# Shaping a nanobody against a MoaD family protein

The target, a MoaD family protein from a Candidatus Bathyarchaeota archaeon: MSVRVRVLLHANFRETVGKREIIEEINSNSTLRDILDKLAQKYGRDFKQIVDPGTGAISLEFLVSINGRIMRDANVKLNNDDVLILSIPVGGG

The starting binder, a 114-residue nanobody: QVQLQESGGGLVQAGGSLRLSCAASGSKYKFDFMGWYRQAPGKQREFVAISGDDSTVYAGSVKGRFTISRDNAKNTVYLQMNSLEPEDTAVYYCNVLDEFNGYWGQGTQVTVSA

Co-folded model of the target and the binder:
């Protein structure tokens, strides 16, 4: 079984991927960590910096949310139709 | 066209308080996240605080001294800064996100004198 997750890409993530939204289908037992790892393998760079690989902690340098809830631990289960937001602050002009 | 109006910065002595405000307008979407970042001269921008629907996060260096709050009816976010220290001196930037985009204010200067 799979779940379908909307990933909304802001800032540098949007620029790297070239889209403001992507749809990821993942296994129904997948965690936020699993989708972030998948994105890191696929796109590299800033995606690789979001999660501490040893602890699963999310860096405060990034905004990561599920359905409006700010996440600091990537070891949480994902549900079908979850909406993730990935952003990185960029200095004002 | 989204517009952000920041206010509340200024000069204050150490131990003092300031309250920053940032009013957002011009989006037809709800602002899901509203927050504050700061940049001191010669340093990288750093996270201060952010408010989502049911979560609030602070940088460790300001936790217990700063309080973020928001008024969703006015699309306004506030940062109450207490027990200010010279190390808090920076330009403070409002950052707001709707579902599709992120927006930044022009910045407001906060200067804390010893």
């Amino acid at each position: 079984m799979s779940v379908r997750v909307r990933v909304l890409l802001h800032a540098n993530f949007r620029e790297t991927v070239g889209k403001r939204e992507i749809i990821e289908e993942i296994n129904s037992n997948s965690t936020l960590r699993d989708i972030l790892d998948k994105l890191a393998q696929k796109y590299g760079r800033d995606f690789k910096q979001i999660v501490d690989p040893g602890t699963g902690a999310i860096s405060l340098e990034f905004l990561v949310s599920i359905n409006g809830r700010i996440m600091r631990d990537a070891n949480v289960k994902l549900n079908n139709d979850d909406v993730l937001i990935l952003s990185i602050p960029v200095g004002g002009g | 066209q989204v517009q952000l109006q920041e206010s509340g910065g200024g000069l204050v002595q150490a131990g003092g308080s300031l309250r920053l405000s940032c009013a957002a307008s011009g989006s037809k979407y709800k602002f899901d996240f509203m927050g504050w970042y700061r940049q001191a001269p010669g340093k990288q921008r750093e996270f201060v605080a952010i408010s989502g629907d049911d979560s609030t996060v602070y940088a460790g260096s300001v936790k217990g001294r700063f309080t973020i709050s928001r008024d969703n009816a006015k699309n306004t976010v506030y940062l109450q800064m207490n027990s200010l220290e010279p190390e808090d001196t920076a330009v403070y930037y409002c950052n707001v996100l709707d579902e599709f985009n992120g927006y930044w204010g022009q910045g407001t200067q906060v200067t804390v004198s010893a």

Numbering runs sequentially along each chain and follows no antibody scheme. The target's site combines hydrophobic residues (L8, L63, I70, I85, P89) with H10 and several arginines (R6, R14, R69, R72).

The binder's F33, in CDR1, lies against target L63, S65, G68, I70 and I85. CDR2 meets the target's loop from R69 to R72, CDR3 reaches its R6, L8, H10 and R14, and the framework covers its P89.

All structures and binding outcomes here come from prediction, not measurement. Each mutant is built on the best design so far, the incumbent, and compared with it.

## 1. L97N and E99V

How would L97N with E99V change engagement with the target? The pair weakens predicted engagement. In the incumbent's CDR3, L97 rests on target H10, while E99 forms a salt bridge with target R6, touches L8 and hydrogen-bonds to H10 through its backbone. The mutant cannot be placed reliably, but losing either a nonpolar contact or a negative charge could be costly.

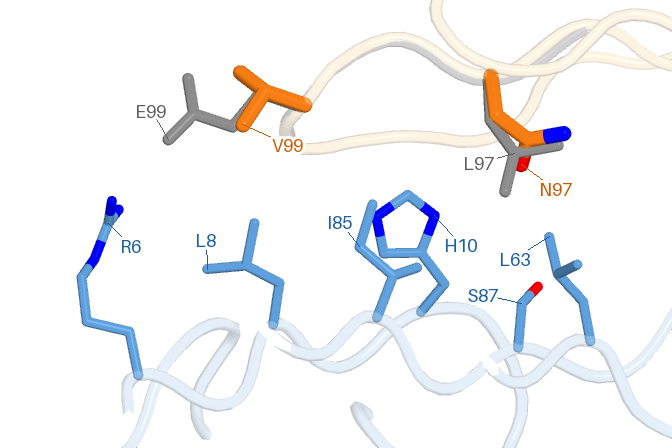
L97N and E99V overlaid on the incumbent's pose near target R6, L8 and H10, with old side chains gray, new ones orange and target residues blue. Throughout, dashed lines are the polar contacts of just the one model drawn; some don't hold up in repeat predictions, and the text doesn't count them.

## 2. F33Q and N101E

Do F33Q and N101E make a better binder? No, a worse one is predicted, with no dependable pose. Glutamine replaces the CDR1 ring that covers the target's hydrophobic patch, and glutamate replaces a CDR3 hydrogen-bond partner of target R14. The lost ring is a plausible cause, though neither change is isolated.

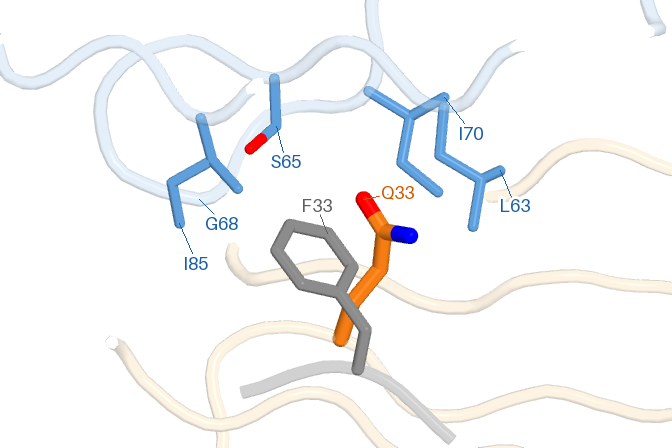
F33Q beside target L63, S65, I70 and I85.

## 3. D54A, S55K, L97I and D98W

Should the combination of D54A, S55K, L97I and D98W be avoided? Yes, predicted binding drops. In CDR2, alanine cannot keep D54's salt bridge with target R69, and lysine replaces a serine bonded to the backbone of target I70. The CDR3 changes alter two neighbors of target H10. With the new pose uncertain, blame cannot be divided.

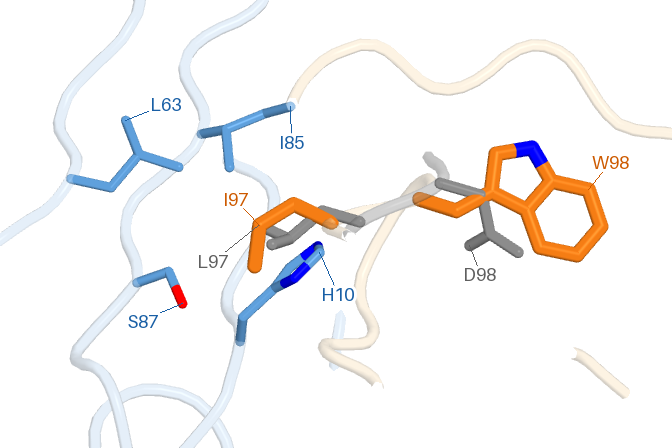
L97I and D98W overlaid on the incumbent's pose near target H10, L63 and I85.

## 4. T56S and L97F

Relative to the incumbent, would T56S with L97F be expected to raise or lower binding? Lower it, most likely. T56 in CDR2 has no lasting target contact, whereas L97 leans on target H10. A rigid ring may fit poorly there, although no trustworthy pose confirms this.

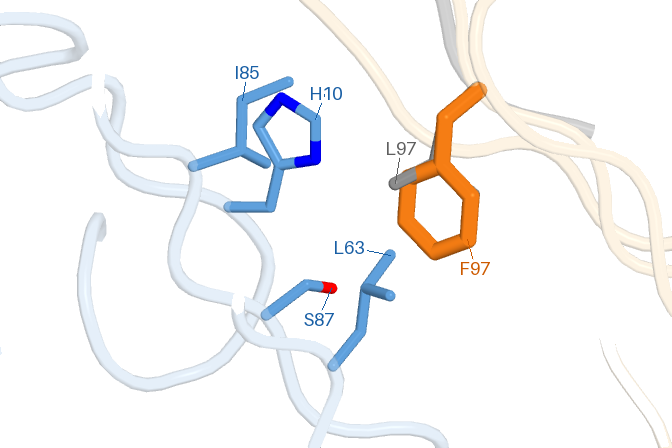
L97F beside target H10, L63, I85 and S87.

## 5. F33H, G52A, D54N and V57T

What happens if we go with F33H, G52A, D54N and V57T? Predicted binding gets weaker, and the pose becomes unclear. The binder's ring at 33 turns more polar, position 52 gains a methyl near target G68, and position 54 loses the charge that pairs with target R69. Threonine adds a hydroxyl where V57 meets target I70 and R72. Any of these could contribute.

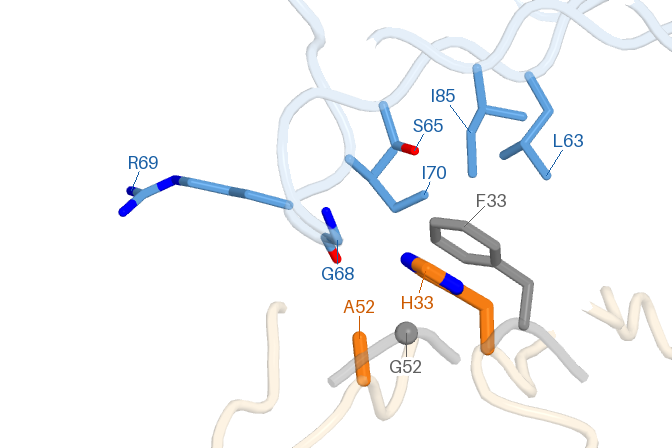
F33H and G52A beside target L63, G68 and I70.

## 6. V57D and N101T

Is binding stronger or weaker with V57D and N101T? Weaker, by prediction. Aspartate puts a charge where V57 lies against target I70 and R72, and branched threonine replaces the asparagine bonded to target R14. No reliable pose emerges, so this judges the pair and says little about either change alone.

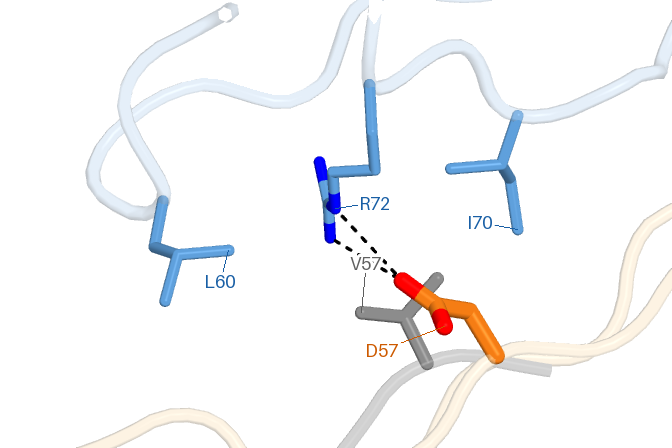
V57D beside target L60, I70 and R72.

## 7. F33Y and D98N

How would F33Y with D98N alter engagement? Modelled engagement weakens, leaving no settled pose. D98 in CDR3 only grazes target H10, while F33 covers much of the hydrophobic patch. Tyrosine's hydroxyl may be hard to accommodate there, or D98 may help shape its own loop.

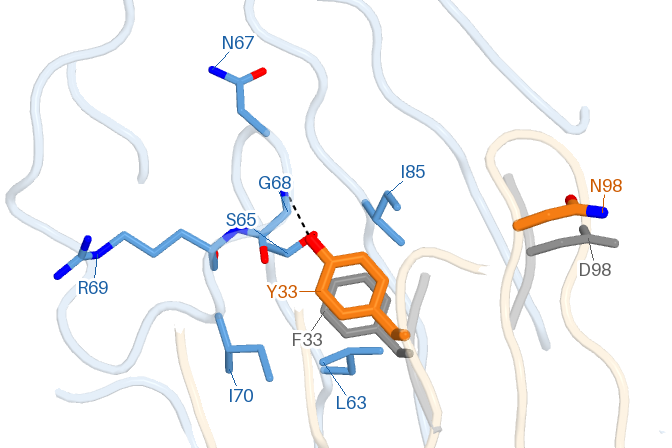
F33Y and D98N with target L63, S65, G68 and I70.

## 8. D54K and S55G

Do D54K and S55G make a better binder? No, it is predicted to be about the same, so the incumbent stays. K54 gives up the salt bridge with target R69 but lies against G68 and R69 and hydrogen-bonds to the target's N67 backbone. G55 loses serine's bond to target I70. Elsewhere, binder L97 gains contact with target L63, and binder E99 leaves target L8. Gains and losses may cancel, which suggests that this salt bridge is replaceable.

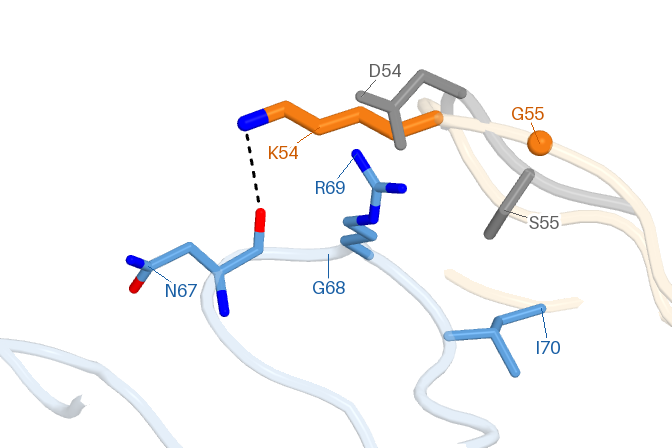
D54K and S55G beside target N67, G68, R69 and I70.

## 9. F33H and I50W

Should we avoid pairing F33H with I50W? Yes, computed binding falls. F33 and the CDR2 residue I50 both touch target L63. A more polar ring beside a much larger one could spoil that shared packing, but the mutant's placement is too uncertain to tell.

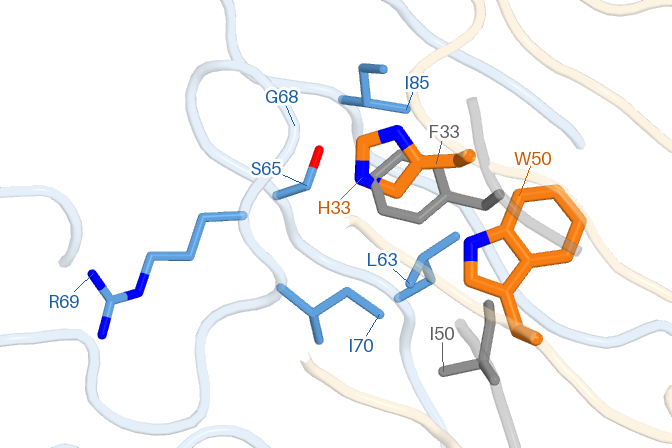
F33H and I50W beside target L63, S65 and I70.

## 10. S55F and L97H

Would S55F with L97H be expected to raise or lower binding? Probably lower it. Phenylalanine brings bulk and no hydroxyl where S55 bonds to the backbone of target I70, and histidine puts a polar ring where L97 meets target H10. Without a credible pose, both remain suspects. The starting design is still the incumbent.

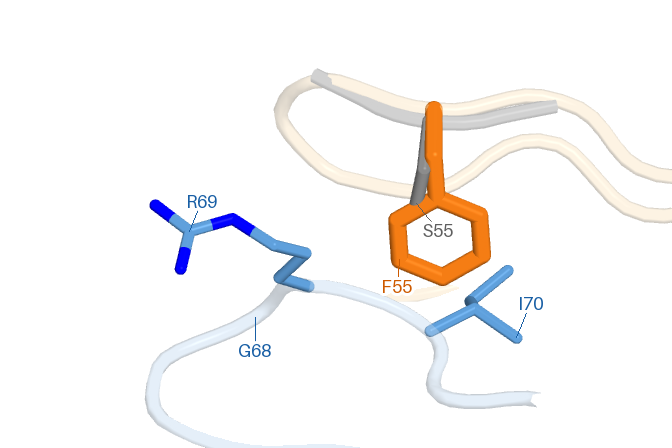
S55F overlaid on the incumbent's pose near target G68, R69 and I70.

## 11. D32L, V57D, L97I and F100Y

What happens with D32L, V57D, L97I and F100Y? Predicted binding improves greatly, and all four changes enter the new incumbent.

D57 trades valine's packing for a salt bridge with target R72. I97 lies on target L63 where leucine met H10, pairing two aliphatic side chains. Y100 in CDR3 keeps phenylalanine's backbone bond to target R14 and contact with R20, adding a backbone bond to target H10 and a hydrogen bond to E21. L32 in CDR1 just brushes target I85, which binder F33 no longer covers.

V57D and L97I each appeared in a losing mutant earlier, so a failed combination does not condemn its parts. Equally, no single change can claim this gain.

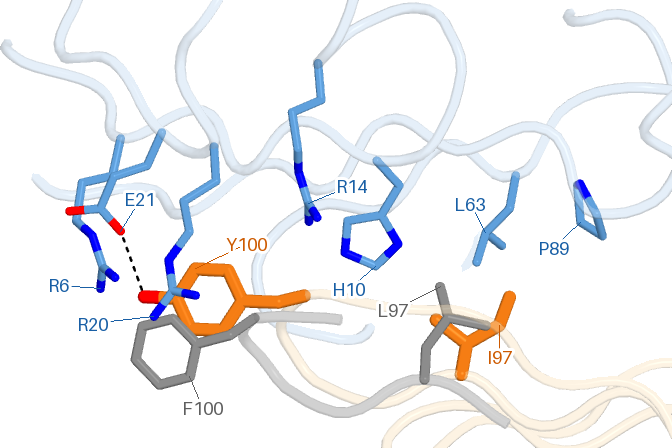
F100Y and L97I beside target H10, R14, R20, E21 and L63.

## 12. Y100L and N101L

Which word fits binding with Y100L and N101L, stronger or weaker? Weaker, and by a large predicted margin. Leucine side chains cannot reproduce Y100's hydrogen bond to target E21 or N101's to target R14. Two bulky aliphatic groups may suit this polar area poorly, though the mutant offers no firm pose to check.

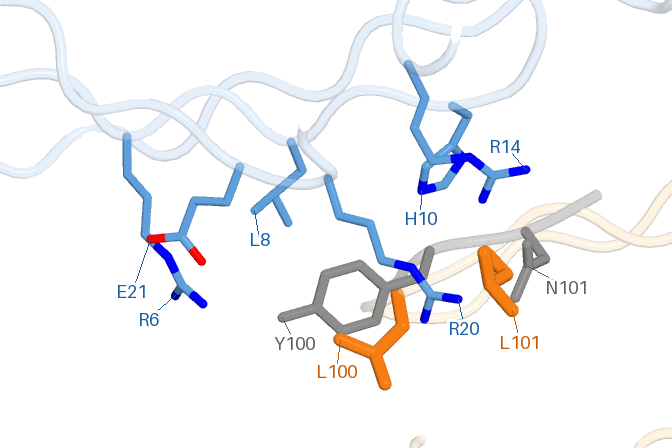
Y100L and N101L beside target H10, R14, R20 and E21.

## 13. T56I and Y100P

How would T56I with Y100P change engagement? It strengthens predicted engagement, and both changes are kept. P100 retains the backbone bond to target R14 but loses tyrosine's contacts with target H10, R20 and E21. I56 makes no regular contact, where threonine skimmed target I70. The contacts do not explain the gain; proline might hold CDR3 in a useful shape.

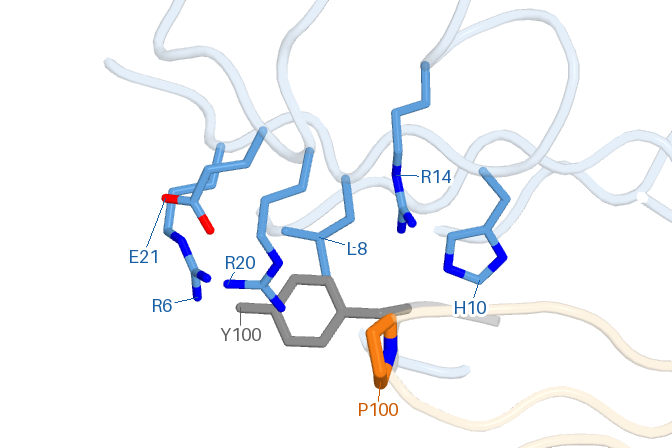
Y100P beside target H10, R14, R20 and E21.

## 14. S55F, D57E, N95D and P100K

Do S55F, D57E, N95D and P100K make a better binder? No, the prediction is a far worse one, in a different pose. Binder positions 55 and 57 leave target I70 and R72: F55 meets target L8 and H10, while E57 pairs with target R6 but sits near the like-charged E21. In CDR3, K100 bonds through its backbone to target R72 instead of R14, and position 95 moves from grazing target P89 to grazing G68. The new contacts apparently fail to replace the old arrangement.

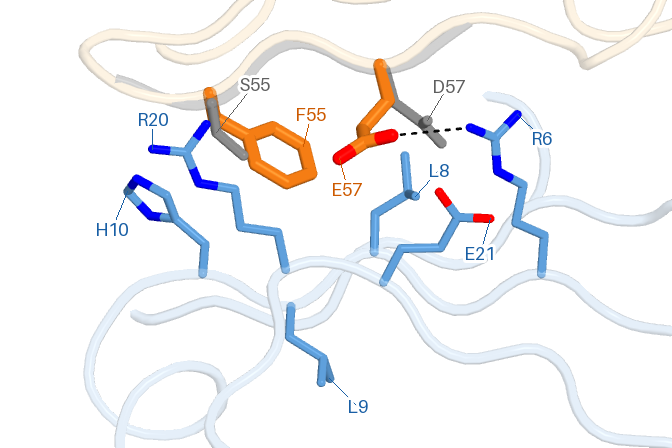
S55F and D57E near target R6, L8, H10 and E21, with the incumbent overlaid on the new pose.

## 15. S55I, D57F, E99W and N101T

Should the set S55I, D57F, E99W and N101T be avoided? Yes, modelled binding drops and the binder reorients. F57 settles on target L8, R20 and E21, abandoning R72, and W99 moves from target L8 and H10 to L63, I70 and P89. I55 and T101 make only glancing contacts in place of hydrogen bonds. Added hydrophobic bulk finds surfaces to cover, perhaps at the expense of polar contacts that set the orientation.

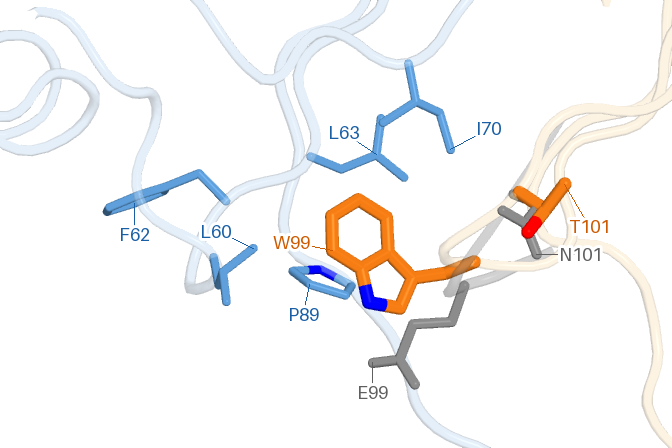
E99W and N101T near target L63, I70 and P89, with the incumbent overlaid on the new pose.

## 16. I97L and E99T

Against the incumbent, would I97L with E99T be expected to raise or lower binding? Lower it sharply, most likely. I97L restores the starting residue where isoleucine now meets target L63. E99T shortens and neutralizes a residue that touches target L8 and bonds to H10 through its backbone. The pose is unresolved, but side-chain shape may matter at both positions.

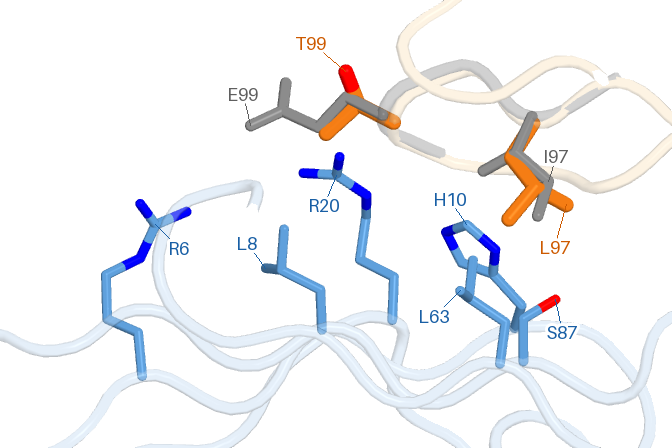
I97L and E99T overlaid on the incumbent's pose near target L8, H10 and L63.

## 17. F33K and G102L

What happens to binding with F33K and G102L? It is predicted to get much weaker, with no clear placement. Lysine puts a charge where F33 covers target L63 and I70, and leucine adds bulk to a CDR3 glycine near target H10. Burying a charge and crowding the loop are both plausible penalties.

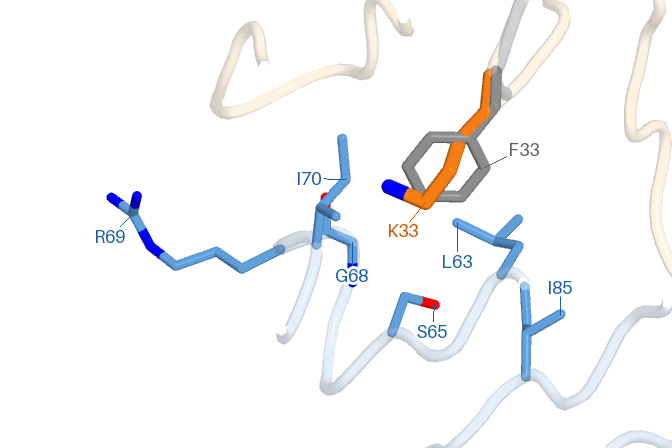
F33K overlaid on the incumbent's pose near target L63, S65, G68 and I70.

## 18. S55E and N101G

Is binding stronger or weaker with S55E and N101G? Much stronger, by prediction, and both changes are kept. E55 preserves the contact with target I70 and the bond to its backbone, and also lies against target R69. Their opposite charges may help, although no salt bridge is seen. G101 exchanges asparagine's bond to target R14 for a backbone bond to target H10, possibly because glycine lets the loop approach more closely.

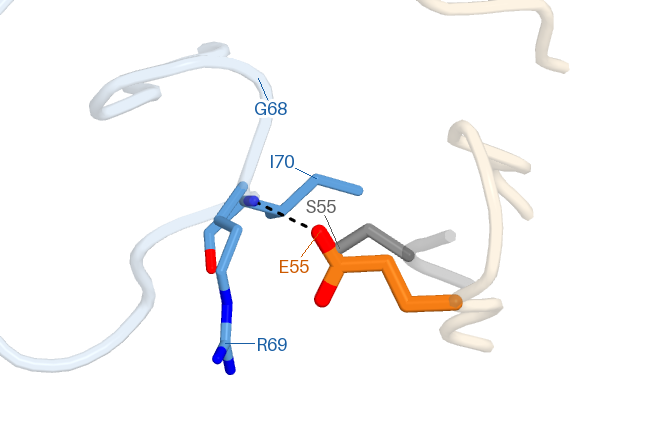
S55E beside target G68, R69 and I70.

## What this target wants

The best design overall is mutant 18: QVQLQESGGGLVQAGGSLRLSCAASGSKYKFLFMGWYRQAPGKQREFVAISGDDEIDYAGSVKGRFTISRDNAKNTVYLQMNSLEPEDTAVYYCNVIDEPGGYWGQGTQVTVSA

It carries D32L, S55E, T56I, V57D, L97I, F100P and N101G. Its interface is modelled with confidence, and its predicted binding is far better than the starting design's.

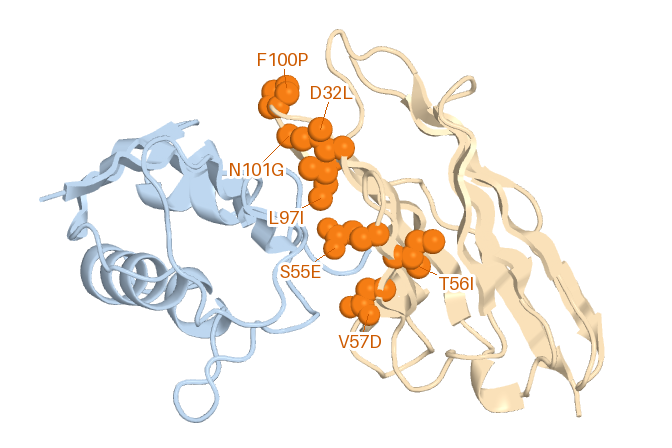
The final complex, with the target pale blue, the binder pale orange and side chains that differ from the start as orange spheres.

The predictions favor a hydrophobic center, with binder F33, I50 and I97 covering target L63 and I70. The framework extends it, with F47 on target L60, W104 on target V90, and both R45 and W104 bonded to the backbone of target P89.

In CDR2, they favor acidic side chains facing the arginine-bearing loop: E55 beside target R69 and D57 paired with target R72. In CDR3, backbone fit appears central, since E99, P100 and G101 all use their backbones to bond with target H10 or R14. The favored pattern there is a long acidic side chain over target L8, followed by proline and glycine.

The predictions argue against replacing binder F33 or E99, or putting a large hydrophobic residue at binder position 55, since every mutant that does so fares worse. All of these changes come with others, so the evidence is firmer for combinations than for any single residue.